Researcher: The target is ribosome-binding factor A from Candidatus Buchananbacteria, possibly just one domain. The site spans helices, strands and loops, and the binder is an antibody Fv.

Target: MAGRMEKVDELIAQQLGQIIVSEVELPKGSIVTITNVKTSPDLKHAKVSLSILPDDNKREVMSLLINNAYEFQKILNEKVTLRSVPKLRFQIDDSGQKAAELEALLDNLQ

Starting antibody: VH: EVQLVQSGPELKKPGASVKVSCKASGYTFELYEYNWVRQAPGQGLEWMGWIRGLPPESTYADDFKGRFVFSLDTSVSTAYLQISSLKAEDTAVYYCERDTSGDNWGQGTLVTVSS VL: DIQVTQSPSSLSASVGDRVTITCITSTDIDDDLNWYQQKPGKVPKLLISGASTLQPGVPSRFSGSGSGTDFTLTISSLQPEDVATYYCLQKLAQLPTFGQGTKVEIK

The two are predicted to dock like this:
């Protein structure tokens, strides 16, 4: 049960990472990282958390990924052997940025 | 740093409508989900649903399908909750929340529905 | 919908006591569960994300554990400022669900 969900999340993260690299050209200097995948228990949806750098490119990169989401989904459906492939739902993960902002604030107090 | 500032308290009669606003600071308003949470007096927290601008999408919990409508206005970085045909049981504090990895809650908006 | 059952609904404890609050979900949610603290008259505050990740600025006496369906929030040594209602929230499903809350009081 827990192992099955973990394997589904890992499979989606691995495949989706490869699909994004092969299907889109990111804006110059942009970095996109899949930081987490969480598939719902009913296997209908998968939350895909993305770290996008630099901040100035977040909107452009996210729009690019959303505009290609149907194609990513189509390719994912062909590559994985799941009984039902979850619908991808992208979301921003800014936890690293918030940690960096806190660290900068603490440094300024020194 | 993101701040969510909600509109002030509302006193309404049954059958009226109310529109609660939630103004967000920041440059990427449409990239996030804006959640609405209800808390009736002396009661627990209820997740009402969420809305996002990119892609445009919203989801409502079953108890909130119908009279409750979420919307966004990107030009002023504001999320809205509209409640129509107000009932006394709609009396509550309504919170907006911007989630992903952070903890960003609005201060809450008290809506009182009284005959 | 994922059901989230929180227990106890209320408790009273003395300063310095170890306090344990439990959330049980109707289905496996991996570790996608948050804990919130709401002090009287205040907005909810996130304490723990991802079942066990302590948020910045939250005292280390708070800890979270569990995965799958059984989750626990622990306050190792209860302090007067911890008087609050605590909620768990599952966020794995498209519609998040709160537990009903646990009111913590000082004896």
């Amino acid at each position: 049960m827990a192992g099955r969900m973990e394997k589904v999340d890992e499979l989606i993260a691995q495949q989706l990472g490869q699909i994004i690299v092969s299907e889109v050209e990111l804006p110059k200097g942009s970095i996109v990282t899949i930081t987490n995948v969480k598939t719902s228990p009913d296997l209908k949806h998968a939350k895909v958390s993305l770290s996008i750098l630099p901040d100035d490119n977040k909107r452009e990169v996210m729009s690019l990924l959303i505009n290609n989401a149907y194609e990513f989904q189509k390719i994912l459906n062909e590559k994985v052997t799941l009984r039902s492939v979850p619908k991808l739902r992208f979301q921003i993960d800014d936890s690293g940025q918030k940690a960096a902002e806190l660290e900068a604030l603490l440094d300024n107090l020194q | 740093e993101v701040q969510l500032v909600q509109s002030g308290p509302e006193l309404k009669k049954p059958g009226a409508s109310v529109k609660v606003s939630c103004k967000a600071s920041g440059y990427t308003f449409e990239l996030y989900e804006y959640n609405w949470v209800r808390q009736a007096p002396g009661q627990g927290l209820e997740w009402m649903g969420w809305i996002r601008g990119l892609p445009p999408e919203s989801t409502y919990a079953d108890d909130f399908k119908g009279r409750f409508v979420f919307s966004l206005d990107t030009s002023v970085s504001t999320a809205y909750l509209q409640i129509s045909s107000l009932k006394a049981e709609d009396t509550a504090v309504y919170y907006c929340e911007r989630d992903t990895s952070g903890d960003n809650w609005g201060q809450g908006t008290l809506v009182t529905v009284s005959s | 919908d994922i059901q989230v059952t929180q227990s106890p609904s209320s408790l009273s404890a003395s300063v310095g006591d170890r306090v344990t609050i439990t959330c049980i979900t109707s289905t496996d949610i991996d570790d996608d569960l948050n804990w919130y603290q709401q002090k009287p008259g205040k907005v909810p505050k996130l304490l723990i994300s991802g079942a066990s990740t302590l948020q910045p600025g939250v005292p280390s006496r708070f800890s979270g554990s569990g995965s799958g369906t059984d989750f626990t929030l622990t306050i190792s040594s209860l302090q007067p400022e911890d008087v609050a209602t605590y909620y768990c929230l599952q966020k794995l499903a498209q519609l998040p669900t709160f537990g009903q809350g646990t009111k913590v009081e000082i004896k």

Modeller: Every structure and binding outcome here is computed from a modelled interface, not measured. Numbering is sequential along each chain. Antibody residues are marked heavy or light, and the rest are the target's. Each variant is compared with the parent sequence, the best design so far, and its mutations carry forward only where stated.

Researcher: What about light Asp28 to Asn with light Asp32 to Pro?

Modeller: Light Asp28 grazes target Met1, Ala2 and Pro41, while light Asp32 forms a salt bridge with Lys47. Predicted affinity is about the same. Asparagine keeps the faint contacts and proline loses the bridge, which suggests that bridge is dispensable.

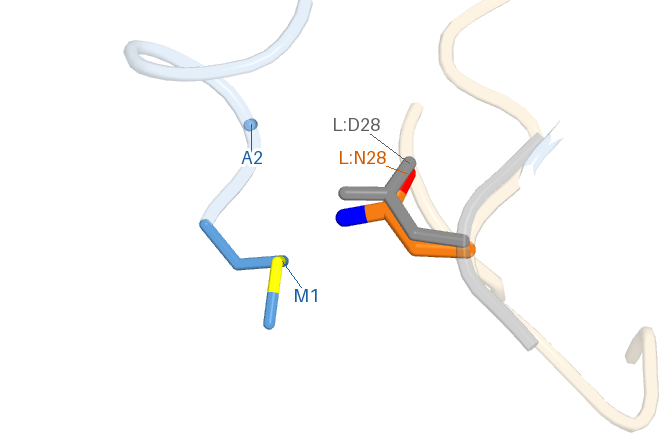
Light Asp28 to Asn near target Met1 and Ala2, with the old side chain gray, the new one orange and target residues blue. These views use one predicted model apiece and draw its polar contacts as dashes; the discussion ignores those that don't recur across predictions.

Researcher: And heavy Glu30 to Ala with light Lys91 to Val?

Modeller: The glutamate pairs with target Arg59, and the lysine's backbone hydrogen-bonds to Lys47. This variant is predicted to bind far worse. It has no reliable placement, so losing the charge pair is only a possible cause.

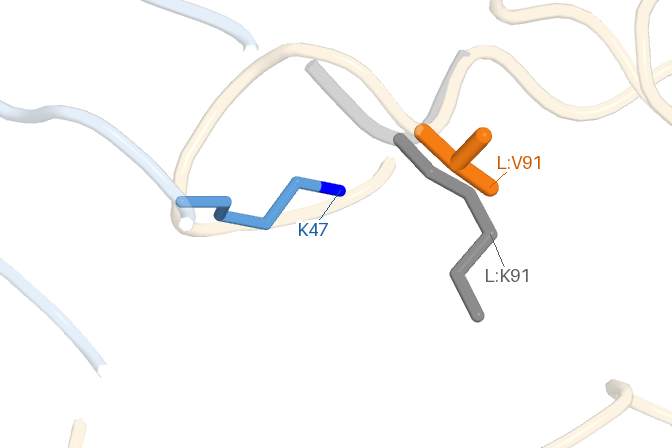
Light Lys91 to Val beside target Lys47.

Researcher: Heavy Tyr32 to Val and heavy Ser101 to Asn?

Modeller: The tyrosine rests against target Ile92, both residues hydrogen-bond to Asp94, and the serine also bonds to the Ser95 backbone. The pair is expected to reduce affinity. Valine makes no lasting contact and asparagine bonds to Asp93 instead, probably loosening the hold around Asp94.

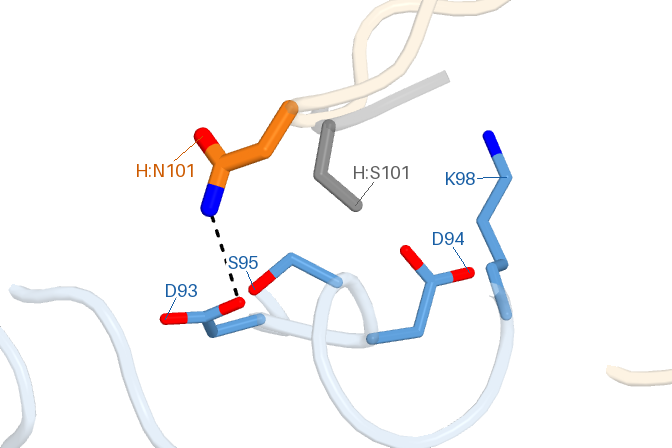
Heavy Ser101 to Asn with target Asp93, Asp94 and Ser95.

Researcher: What of heavy Thr28 to Ile, Leu31 to Lys, Tyr32 to Phe and Ser101 to Gln, all on that chain?

Modeller: The threonine brushes target Arg59, the leucine lies against Lys58, Arg59 and Met62, and the tyrosine and serine bond to Asp94. Predicted affinity is much lower, with no dependable structure. Lysine may be repelled by its basic neighbours, and phenylalanine lacks tyrosine's bonding hydroxyl.

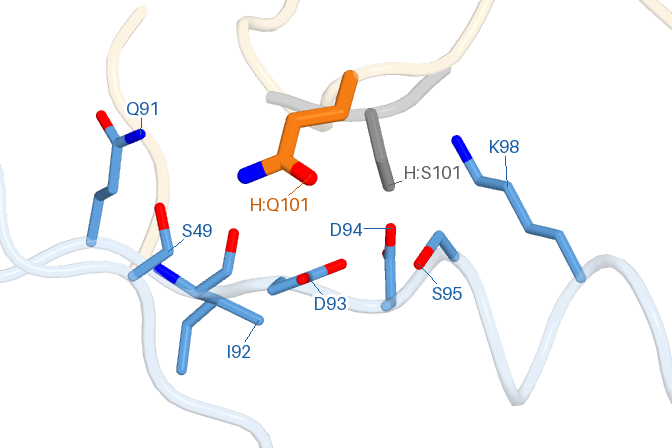
Heavy Ser101 to Gln, overlaid on the parent's pose, near target Asp93, Asp94 and Ser95.

Researcher: Take heavy Glu30 to Gln, heavy Tyr32 to Arg, heavy Glu33 to Asn and light Asp31 to Glu.

Modeller: The original acids pair with target Arg59, Arg89 and Lys38 respectively, and the tyrosine meets Ile92 and Asp94. The combination is predicted to be severely damaging. Its geometry is uncertain, but neutralizing acids that face arginines plausibly contributes.

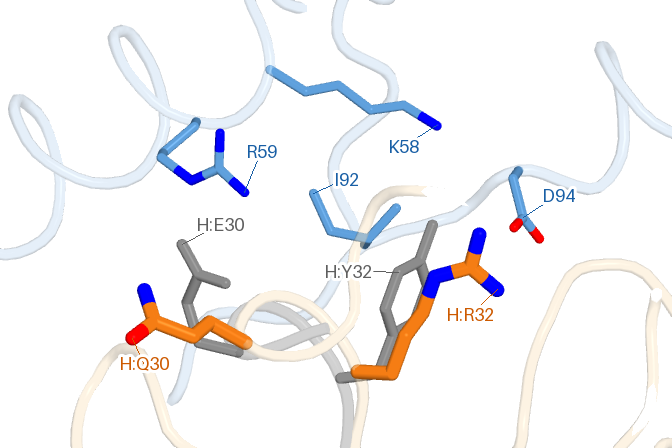
Heavy Tyr32 to Arg and heavy Glu30 to Gln, overlaid on the parent's pose, with target Arg59, Ile92 and Asp94.

Researcher: How does heavy Glu30 to Leu with heavy Leu54 to Trp fare?

Modeller: The glutamate bridges to target Arg59, and heavy Leu54 sits against Ser63 and Ile66. These mutations are expected to hurt greatly. No trustworthy arrangement emerges; lost charge or crowding against the helix could be responsible.

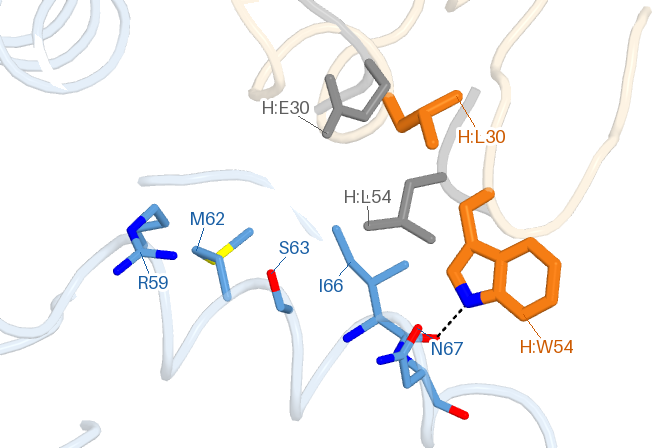
Heavy Leu54 to Trp and heavy Glu30 to Leu beside target Arg59, Ser63 and Ile66.

Researcher: Light Asp30 to Tyr on its own?

Modeller: The aspartate pairs with target Lys38 but lies near the like-charged Asp9. Tyrosine is predicted to be tolerated, with little net change. It contacts Met5, Asp9 and Lys38 and hydrogen-bonds to Asp9 and the Thr39 backbone, while light Asp32 picks up Lys38. These gains may merely offset the lost bridge.

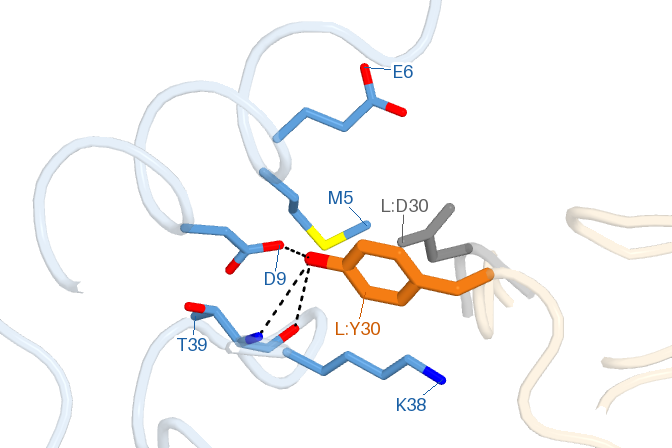
Light Asp30 to Tyr among target Met5, Asp9, Lys38 and Thr39.

Researcher: And heavy Leu31 to Asp with light Lys91 to Tyr?

Modeller: The leucine covers target Lys58, Arg59 and Met62, and the lysine's backbone bonds to Lys47. Predicted affinity is far lower, and the new contacts are unclear. Despite the nearby positive charges, heavy position 31 may need a nonpolar side chain, though neither mutation is isolated.

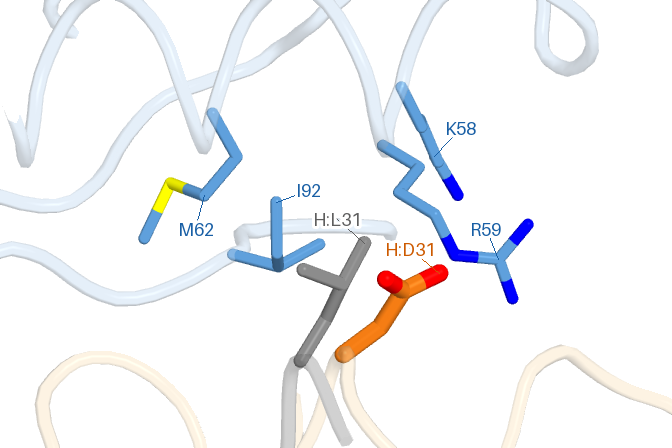
Heavy Leu31 to Asp, overlaid on the parent's pose, with target Lys58, Arg59 and Met62.

Researcher: What does heavy Ser101 to Gly do?

Modeller: The serine hydrogen-bonds to target Asp94 and the Ser95 backbone. Predicted affinity hardly moves. Glycine holds no persistent contact, so those bonds appear to add little.

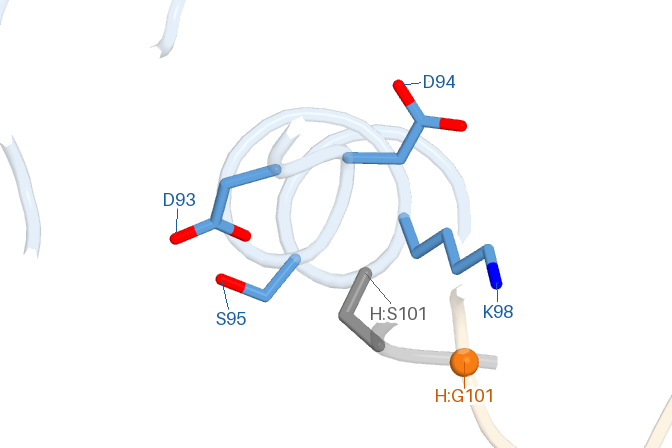
Heavy Ser101 to Gly near target Asp94 and Ser95.

Researcher: Consider heavy Glu30 to Trp, heavy Leu54 to His, heavy Gly102 to Glu and light Asp31 to Trp.

Modeller: The original acids bridge to target Arg59 and Lys38, the leucine meets Ser63 and Ile66, and the glycine skims Lys98. The set is expected to reduce affinity sharply. No credible placement results, perhaps because bulky rings replace charge partners.

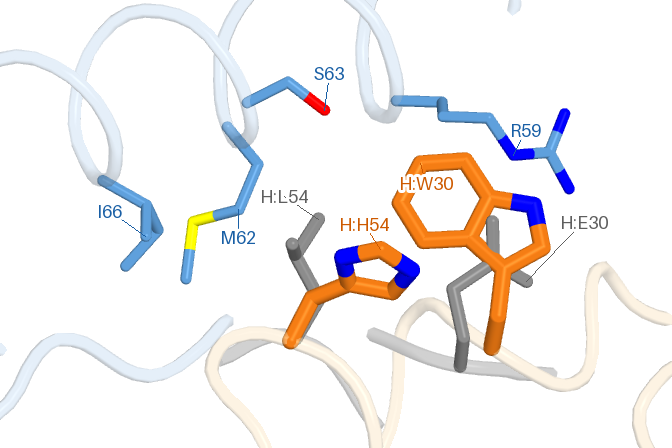
Heavy Leu54 to His and heavy Glu30 to Trp, overlaid on the parent's pose, near target Arg59, Ser63 and Ile66.

Researcher: Heavy Arg52 to Gln with light Gln94 to Val?

Modeller: The arginine bonds to the target's Phe90 backbone, close to the like-charged Arg89. Light Gln94 just reaches His45 and Arg89. The variant is predicted to bind worse. Valine leans on His45, but the Phe90 bond disappears and heavy Glu30 loses its packing against Arg59, which may outweigh any relief from repulsion.

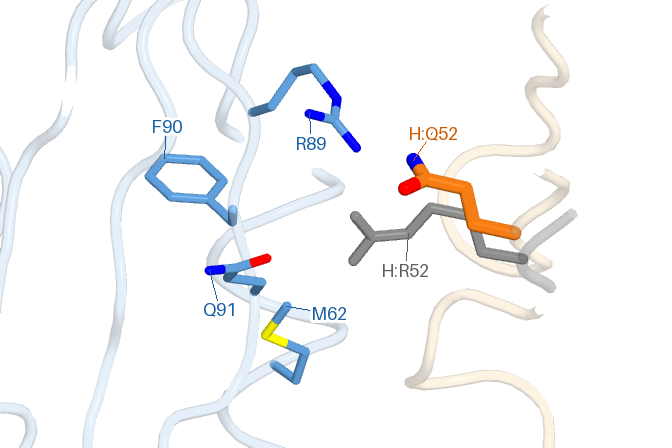
Heavy Arg52 to Gln beside target Arg89 and Phe90.

Researcher: What about light Leu92 to Ile?

Modeller: The leucine lies along target Lys38, Ser40 and Pro41. This mutation is expected to enhance affinity, and it enters the parent sequence. Isoleucine contacts Thr39 and Pro41, and light Gln94 settles against His45. Branching nearer the backbone may suit this surface better.

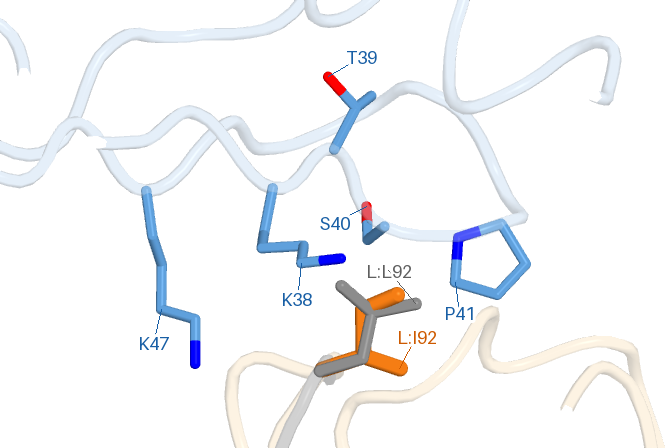
Light Leu92 to Ile with target Lys38, Thr39, Ser40 and Pro41.

Researcher: And light Asp30 to Arg with light Gln94 to Leu?

Modeller: The aspartate pairs with target Lys38 but sits near Glu6 and Asp9, while the glutamine touches and hydrogen-bonds to His45. Predicted affinity is higher, so both mutations carry forward. Arginine bridges to Asp9 and bonds to the Met5 and Thr39 backbones, and leucine rests on His45 and Arg89. Turning repulsion into attraction probably helps, though the added packing may share the credit.

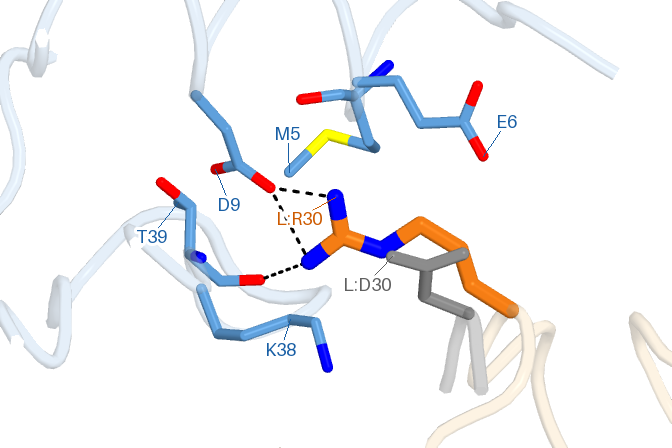
Light Asp30 to Arg among target Met5, Glu6, Asp9 and Thr39.

Researcher: Take heavy Arg52 to Gln, heavy Asn104 to Trp, light Leu95 to Ser and light Pro96 to Arg.

Modeller: The arginine bonds to the target's Phe90 backbone beside Arg89, the asparagine grazes Lys98, and neither light residue has a stable contact. This variant is predicted to bind better and becomes the parent sequence. Tryptophan lies against Lys98, glutamine only brushes Arg89, and the light pair stays unengaged. Heavy Ser101 gains bonds to the target's Ile92 and Asp94 backbones. Since the same glutamine appears in an earlier, poorer variant, tryptophan's packing is a likelier explanation, though unproven.

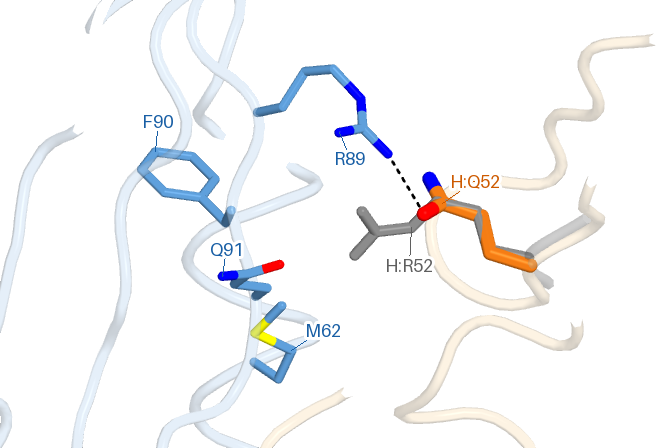
Heavy Arg52 to Gln with target Met62, Arg89 and Phe90.

Researcher: Heavy Ser58 to Thr?

Modeller: The serine has no regular partner on the target. Predicted affinity is essentially unchanged, presumably because threonine finds none either.

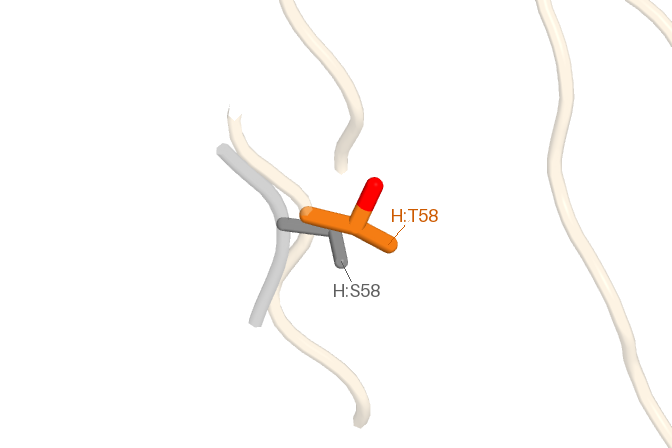
Heavy Ser58 to Thr, with no target residue close enough to draw.

Researcher: How about heavy Trp50 to Arg, heavy Pro55 to Met, light Asp31 to Trp and light Lys91 to Trp?

Modeller: In order, the originals contact target Arg89, Ile66, Lys38 and Lys47. Together the mutations are expected to hurt badly. The Ile66 contact and the backbone bond to Lys47 survive, but arginine now faces Arg89, and light position 31 loses its bridge. Repulsion and that loss are plausible causes, even though light Asp32 takes over Lys38.

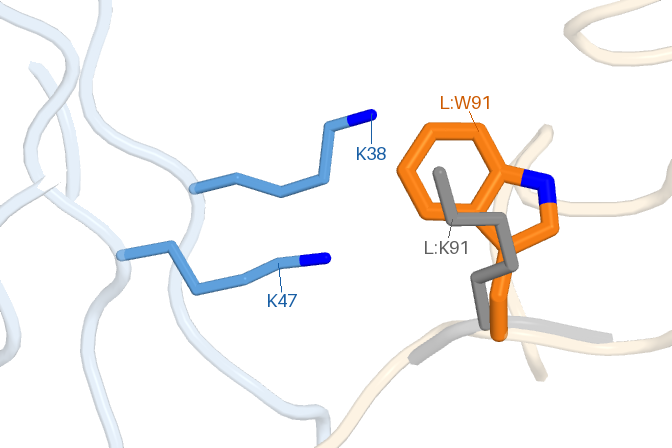
Light Lys91 to Trp near target Lys38 and Lys47.

Researcher: Light Thr53 to Lys?

Modeller: The threonine makes no sustained target contact. The mutation is predicted to be tolerated, without gain. Lysine also stays unengaged, probably too distant to matter.

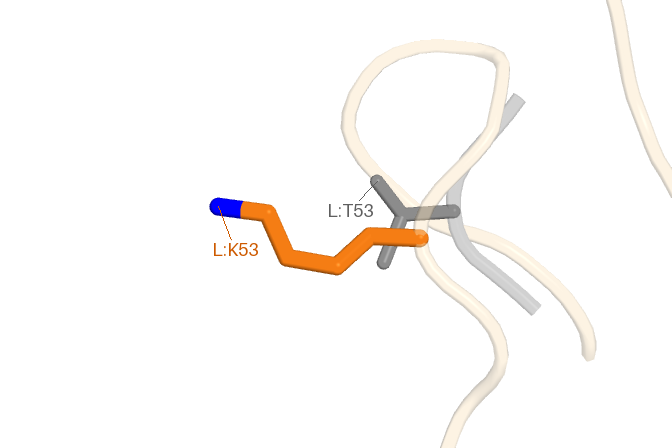
Light Thr53 to Lys, with no target residue within drawing range.

Researcher: And heavy Trp50 to Asp with heavy Ser101 to Ala?

Modeller: The tryptophan lies against target Arg89, and the serine bonds to the Ile92 and Asp94 backbones. Predicted affinity is lower. Aspartate fails to engage Arg89, while alanine touches Asp94 and bonds through its backbone to Lys98. Glycine's earlier tolerance at heavy position 101 points toward the lost ring as the cause, although the parent sequence now differs.

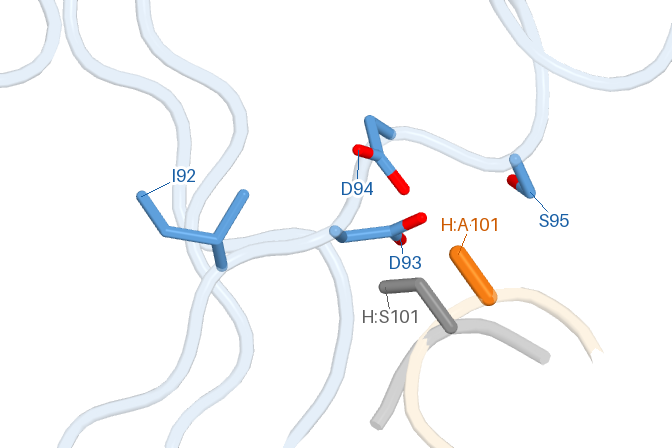
Heavy Ser101 to Ala with target Ile92, Asp93 and Asp94.

Researcher: Which design is best overall?

Modeller: It combines heavy Gln52 and Trp104 with light Arg30, Ile92, Leu94, Ser95 and Arg96, and is predicted to bind far better than the start, with a confidently modelled interface.

Final antibody: VH: EVQLVQSGPELKKPGASVKVSCKASGYTFELYEYNWVRQAPGQGLEWMGWIQGLPPESTYADDFKGRFVFSLDTSVSTAYLQISSLKAEDTAVYYCERDTSGDWWGQGTLVTVSS VL: DIQVTQSPSSLSASVGDRVTITCITSTDIRDDLNWYQQKPGKVPKLLISGASTLQPGVPSRFSGSGSGTDFTLTISSLQPEDVATYYCLQKIALSRTFGQGTKVEIK

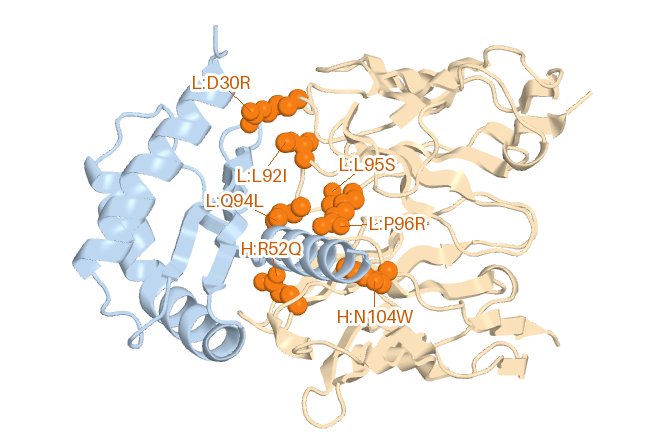
The final complex, with the target pale blue, the binder pale orange and side chains that differ from the start as orange spheres.

Researcher: What does this target want from a binder?

Modeller: The predictions favor charges matched to each patch: acids at heavy 30 and light 31 for target Arg59 and Lys38, and arginine at light 30 for target Glu6 and Asp9.

They also favor nonpolar packing, even against basic residues, whose long side chains offer hydrocarbon surface. Heavy Leu31 covers target Lys58, Arg59 and Met62, while heavy Trp50 and heavy Trp104 meet Arg89 and Lys98. Light Ile92 fits against Pro41, and light Leu94 against His45 and Arg89. Around target Asp94, the preference is for heavy Tyr32 with its hydroxyl and a small residue at heavy 101.

They disfavor removing those acids, putting charge at heavy 31 or 50, and replacing heavy Leu54 or light Lys91 with aromatic rings, although each of these warnings rests on combined mutations.